The target is a bacterial ACB domain-containing protein: MTDINAQFVQAQEDAKQLPERPGNLTLLRLYALYKQAIDGDVHGDKPGFTDIVGKYKYDAWAALKGTAPDAAKQQYVELIEALKSGTAA

The starting binder is a nanobody: QWQLVESGGGLVQAGGSLRLSCTASGFEVRKAIMGWYRQTAGNEREWVALILDPDNINYADSVKGRFTISRDNAKNTVYLQMNSLKPEDTAVYYCTAFLLDTTRDSTIQYWGQGTPVTVSS

Modelled complex:
């Protein structure tokens, strides 16, 4: 069994070398998985309408509430691998 | 170099319509979260409309039903159709682009120069 923390770090580096930039919804999901992995369940004040992109980020993170950090890392790694292989966009 | 150039602003009577255009260069509008903000004198810029993709469009409550954002990828242009204009819609309207990072909690935001809109009663 490979160390999930090492895989998560490698996936973050791989994300910089993707053959194509992912779509905006995929980027929000990558952000949300990263936050869930590092900071756990959503917390802090929800951004208001003056920071609507921040609201999109907050909502994406909130949708992962209850996901264990290591599970979030695994999902992040799997999404990056799918992007590298072209089976996701 | 990345640029956003707005056009279409002007003076219009209340109840009238205007269509704002924003043409991007240096990046493809389909790869960014595109949107419009507006600013009245002495206030912060406020959100008006954003488009993530054709199925993910959001409007501020104050403009819902009156304003429509759209995107023409072939012309690399985003539009704001403004109908049923009110004097309180008077502002400088700014096109904006948000580029999300692939790996981190960061967002790069670009602004156009702004196009003034005046709605007279």
């Amino acid at each position: 069994m490979t160390d999930i923390n090492a895989q998560f770090v490698q996936a973050q580096e791989d994300a910089k070398q993707l053959p194509e930039r992912p779509g905006n919804l995929t980027l929000l999901r990558l952000y949300a998985l990263y936050k869930q992995a590092i900071d756990g369940d959503v917390h802090g004040d929800k951004p208001g309408f003056t920071d609507i992109v921040g609201k999109y980020k907050y909502d994406a993170w909130a949708a992962l509430k209850g996901t264990a950090p290591d599970a979030a890392k695994q999902q992040y790694v799997e999404l990056i691998e799918a992007l590298k292989s072209g089976t996701a966009a | 170099q990345w640029q956003l150039v707005e056009s279409g602003g002007g003076l219009v009577q209340a109840g009238g319509s205007l269509r704002l255009s924003c043409t991007a260069s240096g990046f493809e509008v389909r790869k960014a979260i595109m949107g419009w903000y507006r600013q009245t004198a002495g206030n912060e810029r406020e959100w008006v409309a954003l488009i993530l993709d054709p199925d993910n469009i959001n409007y501020a409550d104050s403009v819902k039903g009156r304003f429509t954002i759209s995107r023409d990828n072939a012309k690399n242009t985003v539009y704001l159709q403004m109908n049923s204009l009110k004097p309180e819609d008077t502002a400088v309207y700014y096109c904006t682009a948000f580029l999300l990072d692939t790996t981190r909690d960061s967002t790069i935001q670009y602004w156009g120069q702004g196009t003034p809109v005046t709605v007279s009663s």

The site is mostly helical, offering hydrophobic side chains (L27, L28, I52, V53), tyrosines and lysines beside a loop at R21 to G23. The nanobody's CDR1 meets target R21 and N24, CDR2 lies against Y56, and CDR3 reaches across L27, L28 and K57. Numbering is sequential along each chain, not an antibody scheme. Every structure and outcome here is a model's prediction, not a lab measurement.

What do D53E in CDR2 and T102P in CDR3 do? The design ranks better and becomes the current lead. Where threonine only grazed the target, P102 rests on its L27 and L30 and makes a backbone hydrogen bond to Y76. The longer E53 reaches target L25, though binder D105 loses its salt bridge to K57. Either mutation could be responsible.

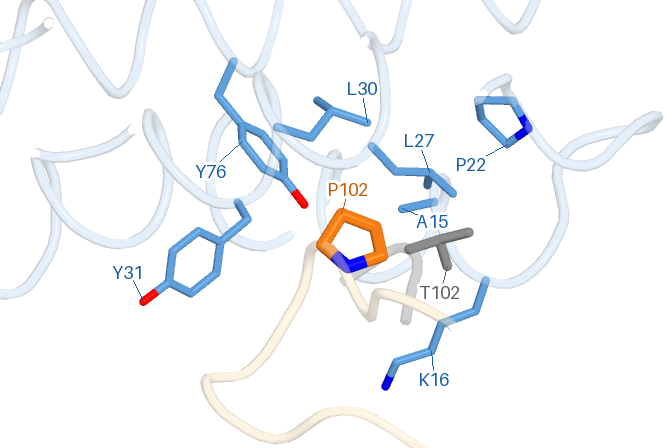
T102P near target L27, L30 and Y76, with the old side chain gray, the new one orange and target residues blue. Each close-up shows one of several predicted models, with close polar atoms joined by dashes; the description keeps to bonds found in a majority of the models.

How about I57T in CDR2 with F98Y in CDR3? The ranking hardly moves, so the lead stays. Binder position 57 has no consistent contact, and either ring at 98 sits against target V53.

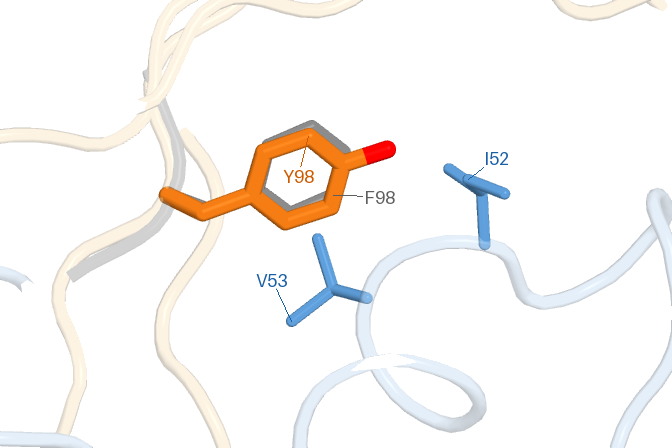
F98Y beside target I52 and V53.

What happens with R30L and I33Y in CDR1? The modelled interface deteriorates sharply. Position 30 stays peripheral, while Y33 leaves target V53 to hydrogen bond with the backbone of N24. Losing that hydrophobic contact is a plausible cause.

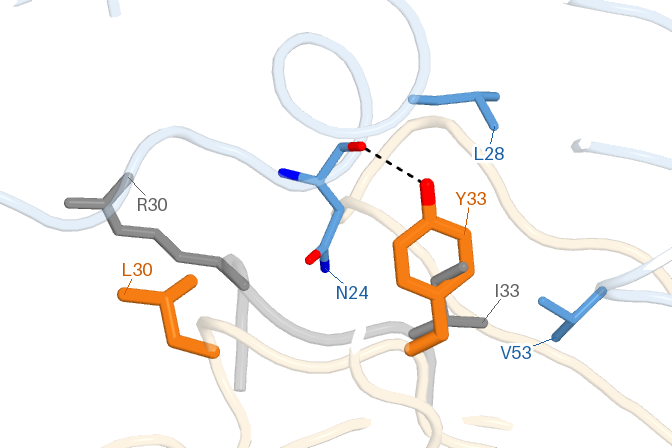
I33Y and R30L with target N24, L28 and V53.

How do E53I in CDR2 and L100Q in CDR3 fare? They rank far worse. I53 still touches target L25, but Q100 trades leucine's contacts with target L28 and K57 for Y31, and binder D105 loses hydrogen bonds. A polar amide probably suits this greasy patch poorly.

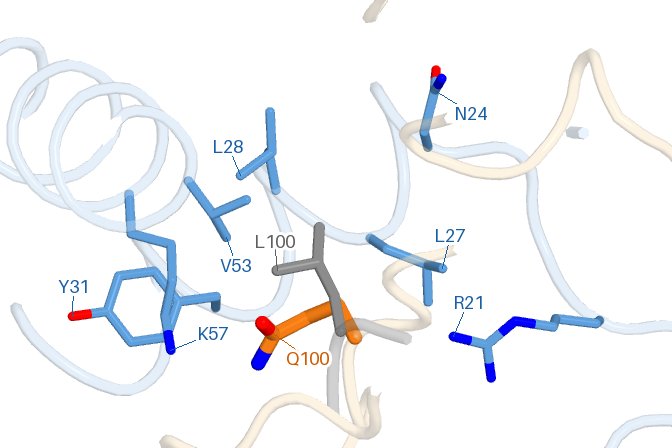
L100Q among target L27, L28, Y31 and K57.

And A32F in CDR1 with N56T in CDR2? The pair is computed to be unfavorable. F32 keeps the backbone bond to target N24 without adding contacts. T56 gives up asparagine's hydrogen bond to target Y56, and binder K31 loses its bond to the backbone of R21.

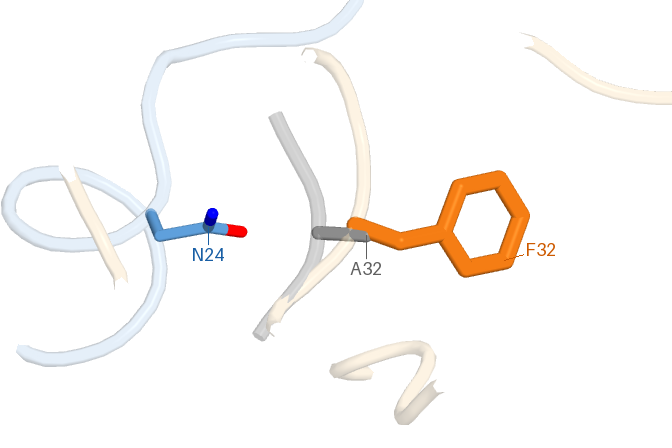
A32F next to target N24.

What does R104S do alone in CDR3? The modelled interface improves, and serine joins the lead. Both residues merely brush target Y31 and Y34, so the contacts don't explain the gain.

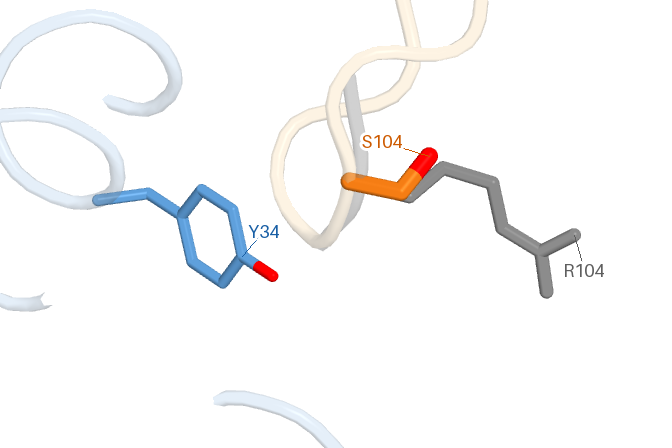
R104S near target Y34.

What if R30T in CDR1 is paired with E53D in CDR2? This ranks better, and both carry forward. T30 remains at the fringe by target N24, while the restored D53 keeps touching L25 but drops a hydrogen bond to N24. Binder I33 and N58 replace L50 in packing against target Y56, so the benefit may be indirect.

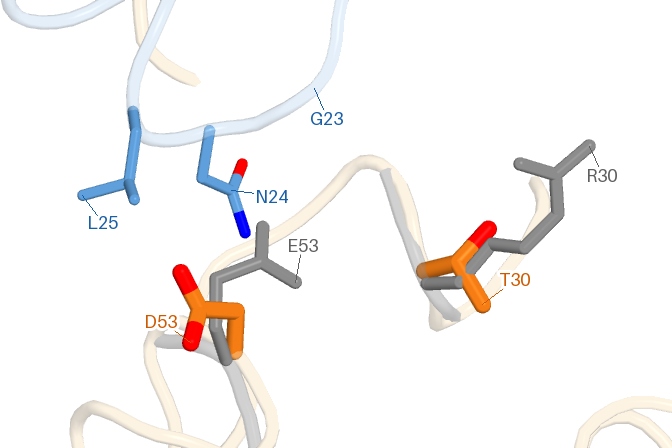
E53D and R30T with target G23, N24 and L25.

Where does L99K in CDR3 land? It is computed to be favorable and enters the lead. Like leucine, lysine lies against target R21, and framework W2 now joins it. That extra packing may outweigh having positive charges as neighbors.

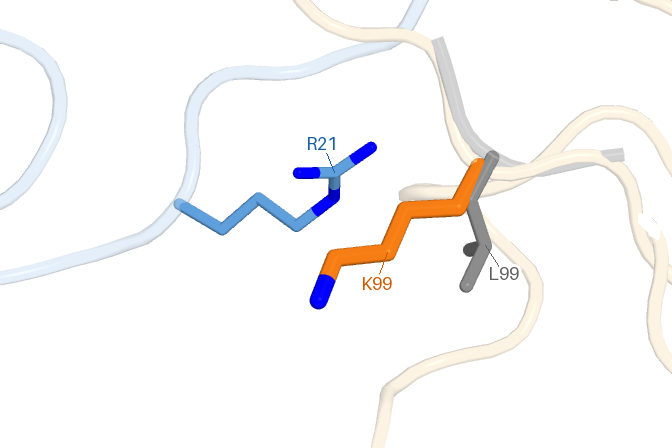
L99K beside target R21.

Does T30D in CDR1 change anything? It ranks about level, and threonine stays. Both side chains only skim target G23 and N24, and binder K31 loses its bond to the backbone of R21 at no evident cost.

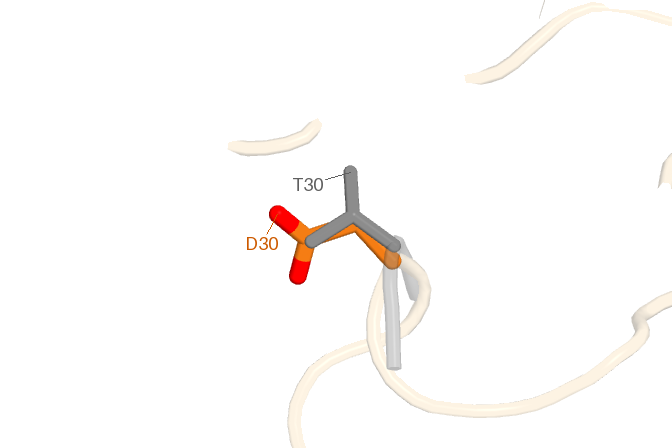
T30D, with no target residue close enough to draw.

What about K31N in CDR1 with P102T in CDR3? The design ranks far worse than the current lead. N31 holds target R21 but lets go of P22 and G23, while T102 keeps target L27 and L30 but lacks the backbone bond to Y76. Either loss could matter.

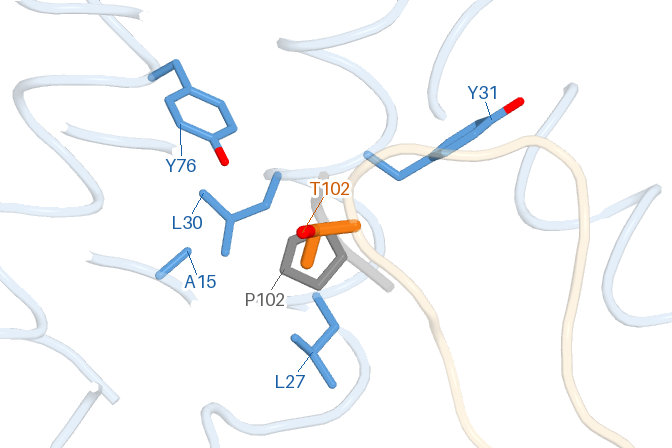
P102T near target L27, L30 and Y76.

How does I33N in CDR1 do by itself? It is computed to be strongly unfavorable. Asparagine hydrogen bonds to target N24 and abandons V53 and Y56, while binder W2 and K31 lose contacts with R21. As with tyrosine here, a new polar bond seems a poor exchange for hydrophobic packing.

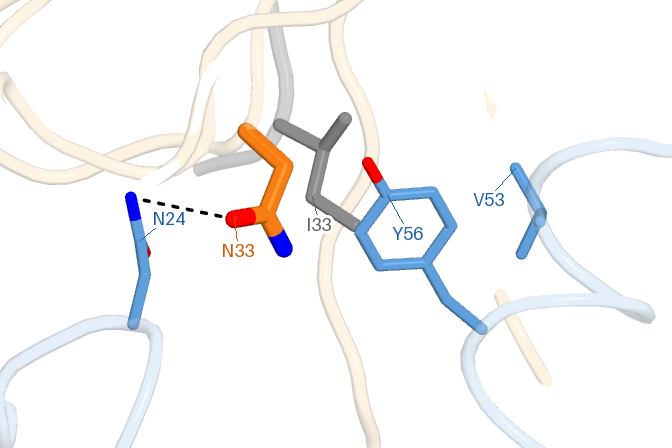
I33N with target N24, V53 and Y56.

What follows from S104R in CDR3? The modelled interface deteriorates, mirroring the earlier swap. Contact with target Y31 and Y34 is again marginal, leaving the preference for serine consistent but unexplained.

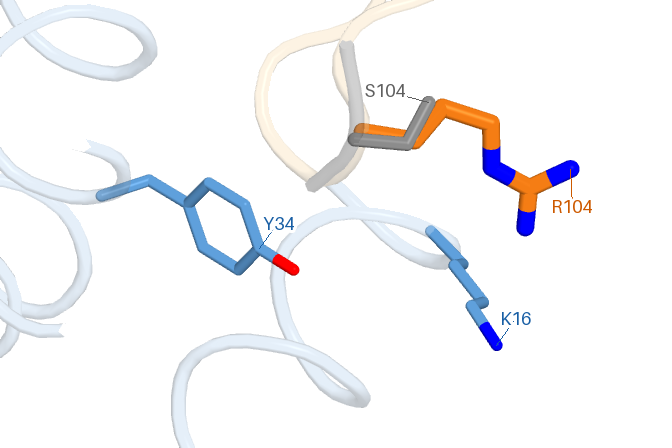
S104R near target K16 and Y34.

And K31L in CDR1 together with S104E in CDR3? They rank far worse. Leucine cannot make lysine's side-chain hydrogen bond to the backbone of target R21, and it loses P22 and G23. E104 makes little contact, but binder L100 slips off target K57. The blame cannot be divided between the mutations.

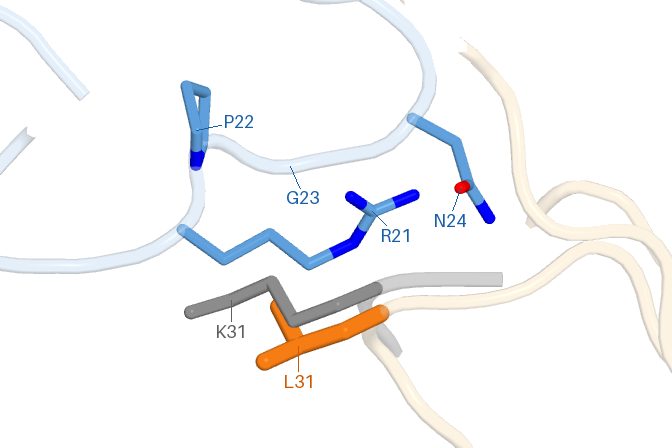
K31L along target R21, P22, G23 and N24.

What is the effect of L52F in CDR2? It is computed to be roughly neutral, and leucine stays. The ring keeps target N24, L25 and Y56 and adds L28, while binder I33 loses Y56, perhaps offsetting the addition.

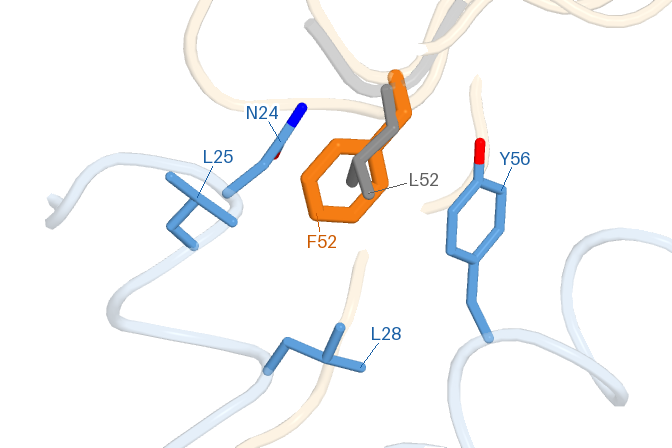
L52F among target N24, L25, L28 and Y56.

How do N58D in CDR2 and D105P in CDR3 compare with the current lead? The modelled interface deteriorates greatly. D58 still bonds to target Y56 but leaves I52. Proline keeps the backbone bond to target K57, yet cannot supply aspartate's salt bridge to K35 or hydrogen bond to Y31. Those losses may outweigh removing a negative charge near target D39.

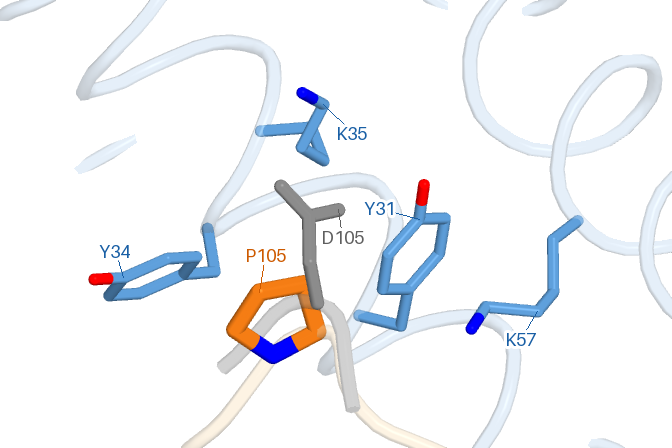
D105P with target Y31, Y34, K35 and K57.

What comes of K99H and T107R, both in CDR3? The pair is computed to be highly unfavorable. H99 gains a hydrogen bond to target R21, and R107 a salt bridge to D51. However, threonine's hydrogen bond to target K57 disappears, as does binder W2's contact with R21, and the new bonds apparently fail to compensate.

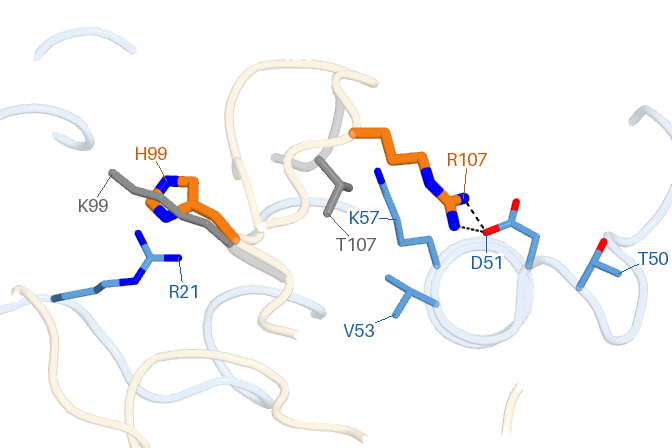
T107R and K99H with target R21, D51 and K57.

What about T107I alone? It ranks worse. Isoleucine still touches target K57 but has no hydroxyl to bond with it, suggesting that threonine's polar contact matters.

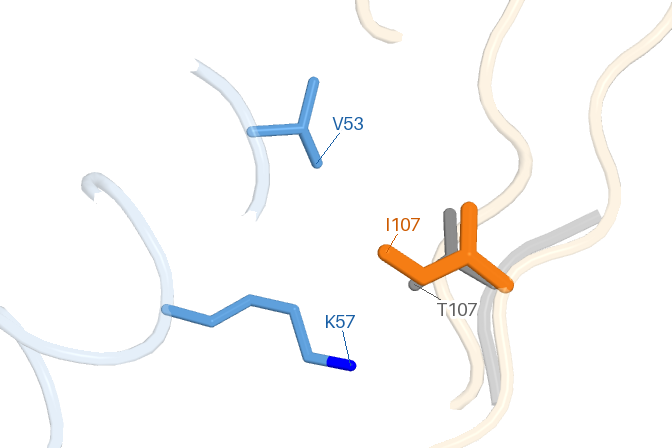
T107I beside target V53 and K57.

How does N58D in CDR2 fare with S104R in CDR3? The result is computed to be unfavorable. D58 again keeps target Y56 and loses I52, while R104 brings a positive charge close to target K16. Since S104R ranks worse alone, the effect of N58D remains unclear.

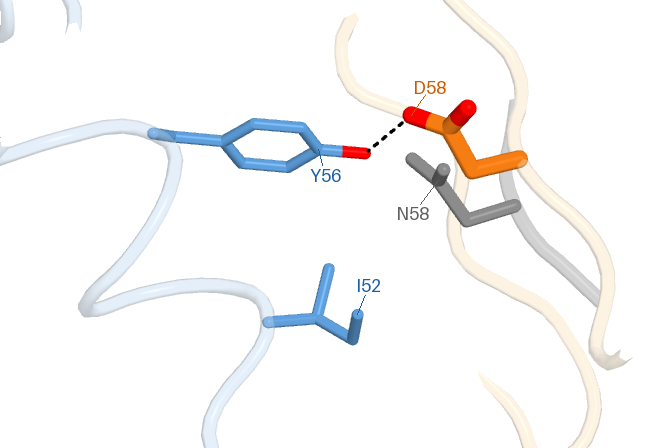
N58D near target I52 and Y56.

The best design overall carries R30T, L99K, T102P and R104S: QWQLVESGGGLVQAGGSLRLSCTASGFEVTKAIMGWYRQTAGNEREWVALILDPDNINYADSVKGRFTISRDNAKNTVYLQMNSLKPEDTAVYYCTAFKLDPTSDSTIQYWGQGTPVTVSS

It ranks far better than the start, and its interface is predicted with confidence.

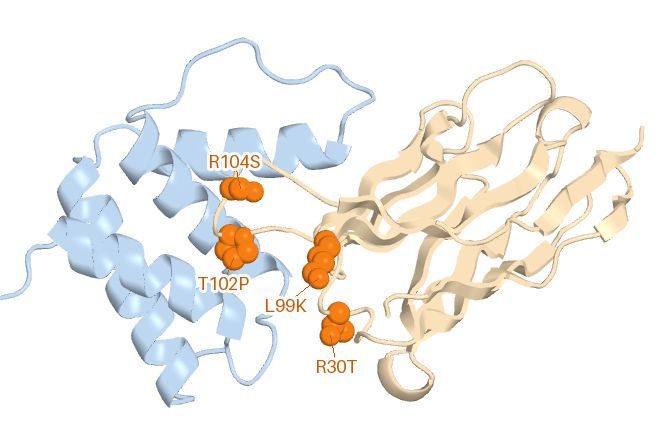
The final complex, with the target pale blue, the binder pale orange and side chains that differ from the start as orange spheres.

For this target, the predictions favor a hydrophobic center: binder I33 against target V53 and Y56, L100 against L27 and L28, and P102 against L27 and L30. Around it they favor specific polar partners, with binder K31 along the target's R21 to G23 loop, D105 at Y31 and K35, and T107 at K57. Lysine at binder position 99 and a small serine at 104 are also preferred. Single mutations support the choices at 33, 99, 104 and 107, while the others rest on paired changes.

Binder positions 52 and 98 tolerate the similar large side chains tried, and 30 accepts threonine or aspartate. The predictions argue against polar residues at 33 or 100, arginine at 104, and removing the hydrogen-bonding groups at 31, 105 or 107, even when a new bond appears in exchange.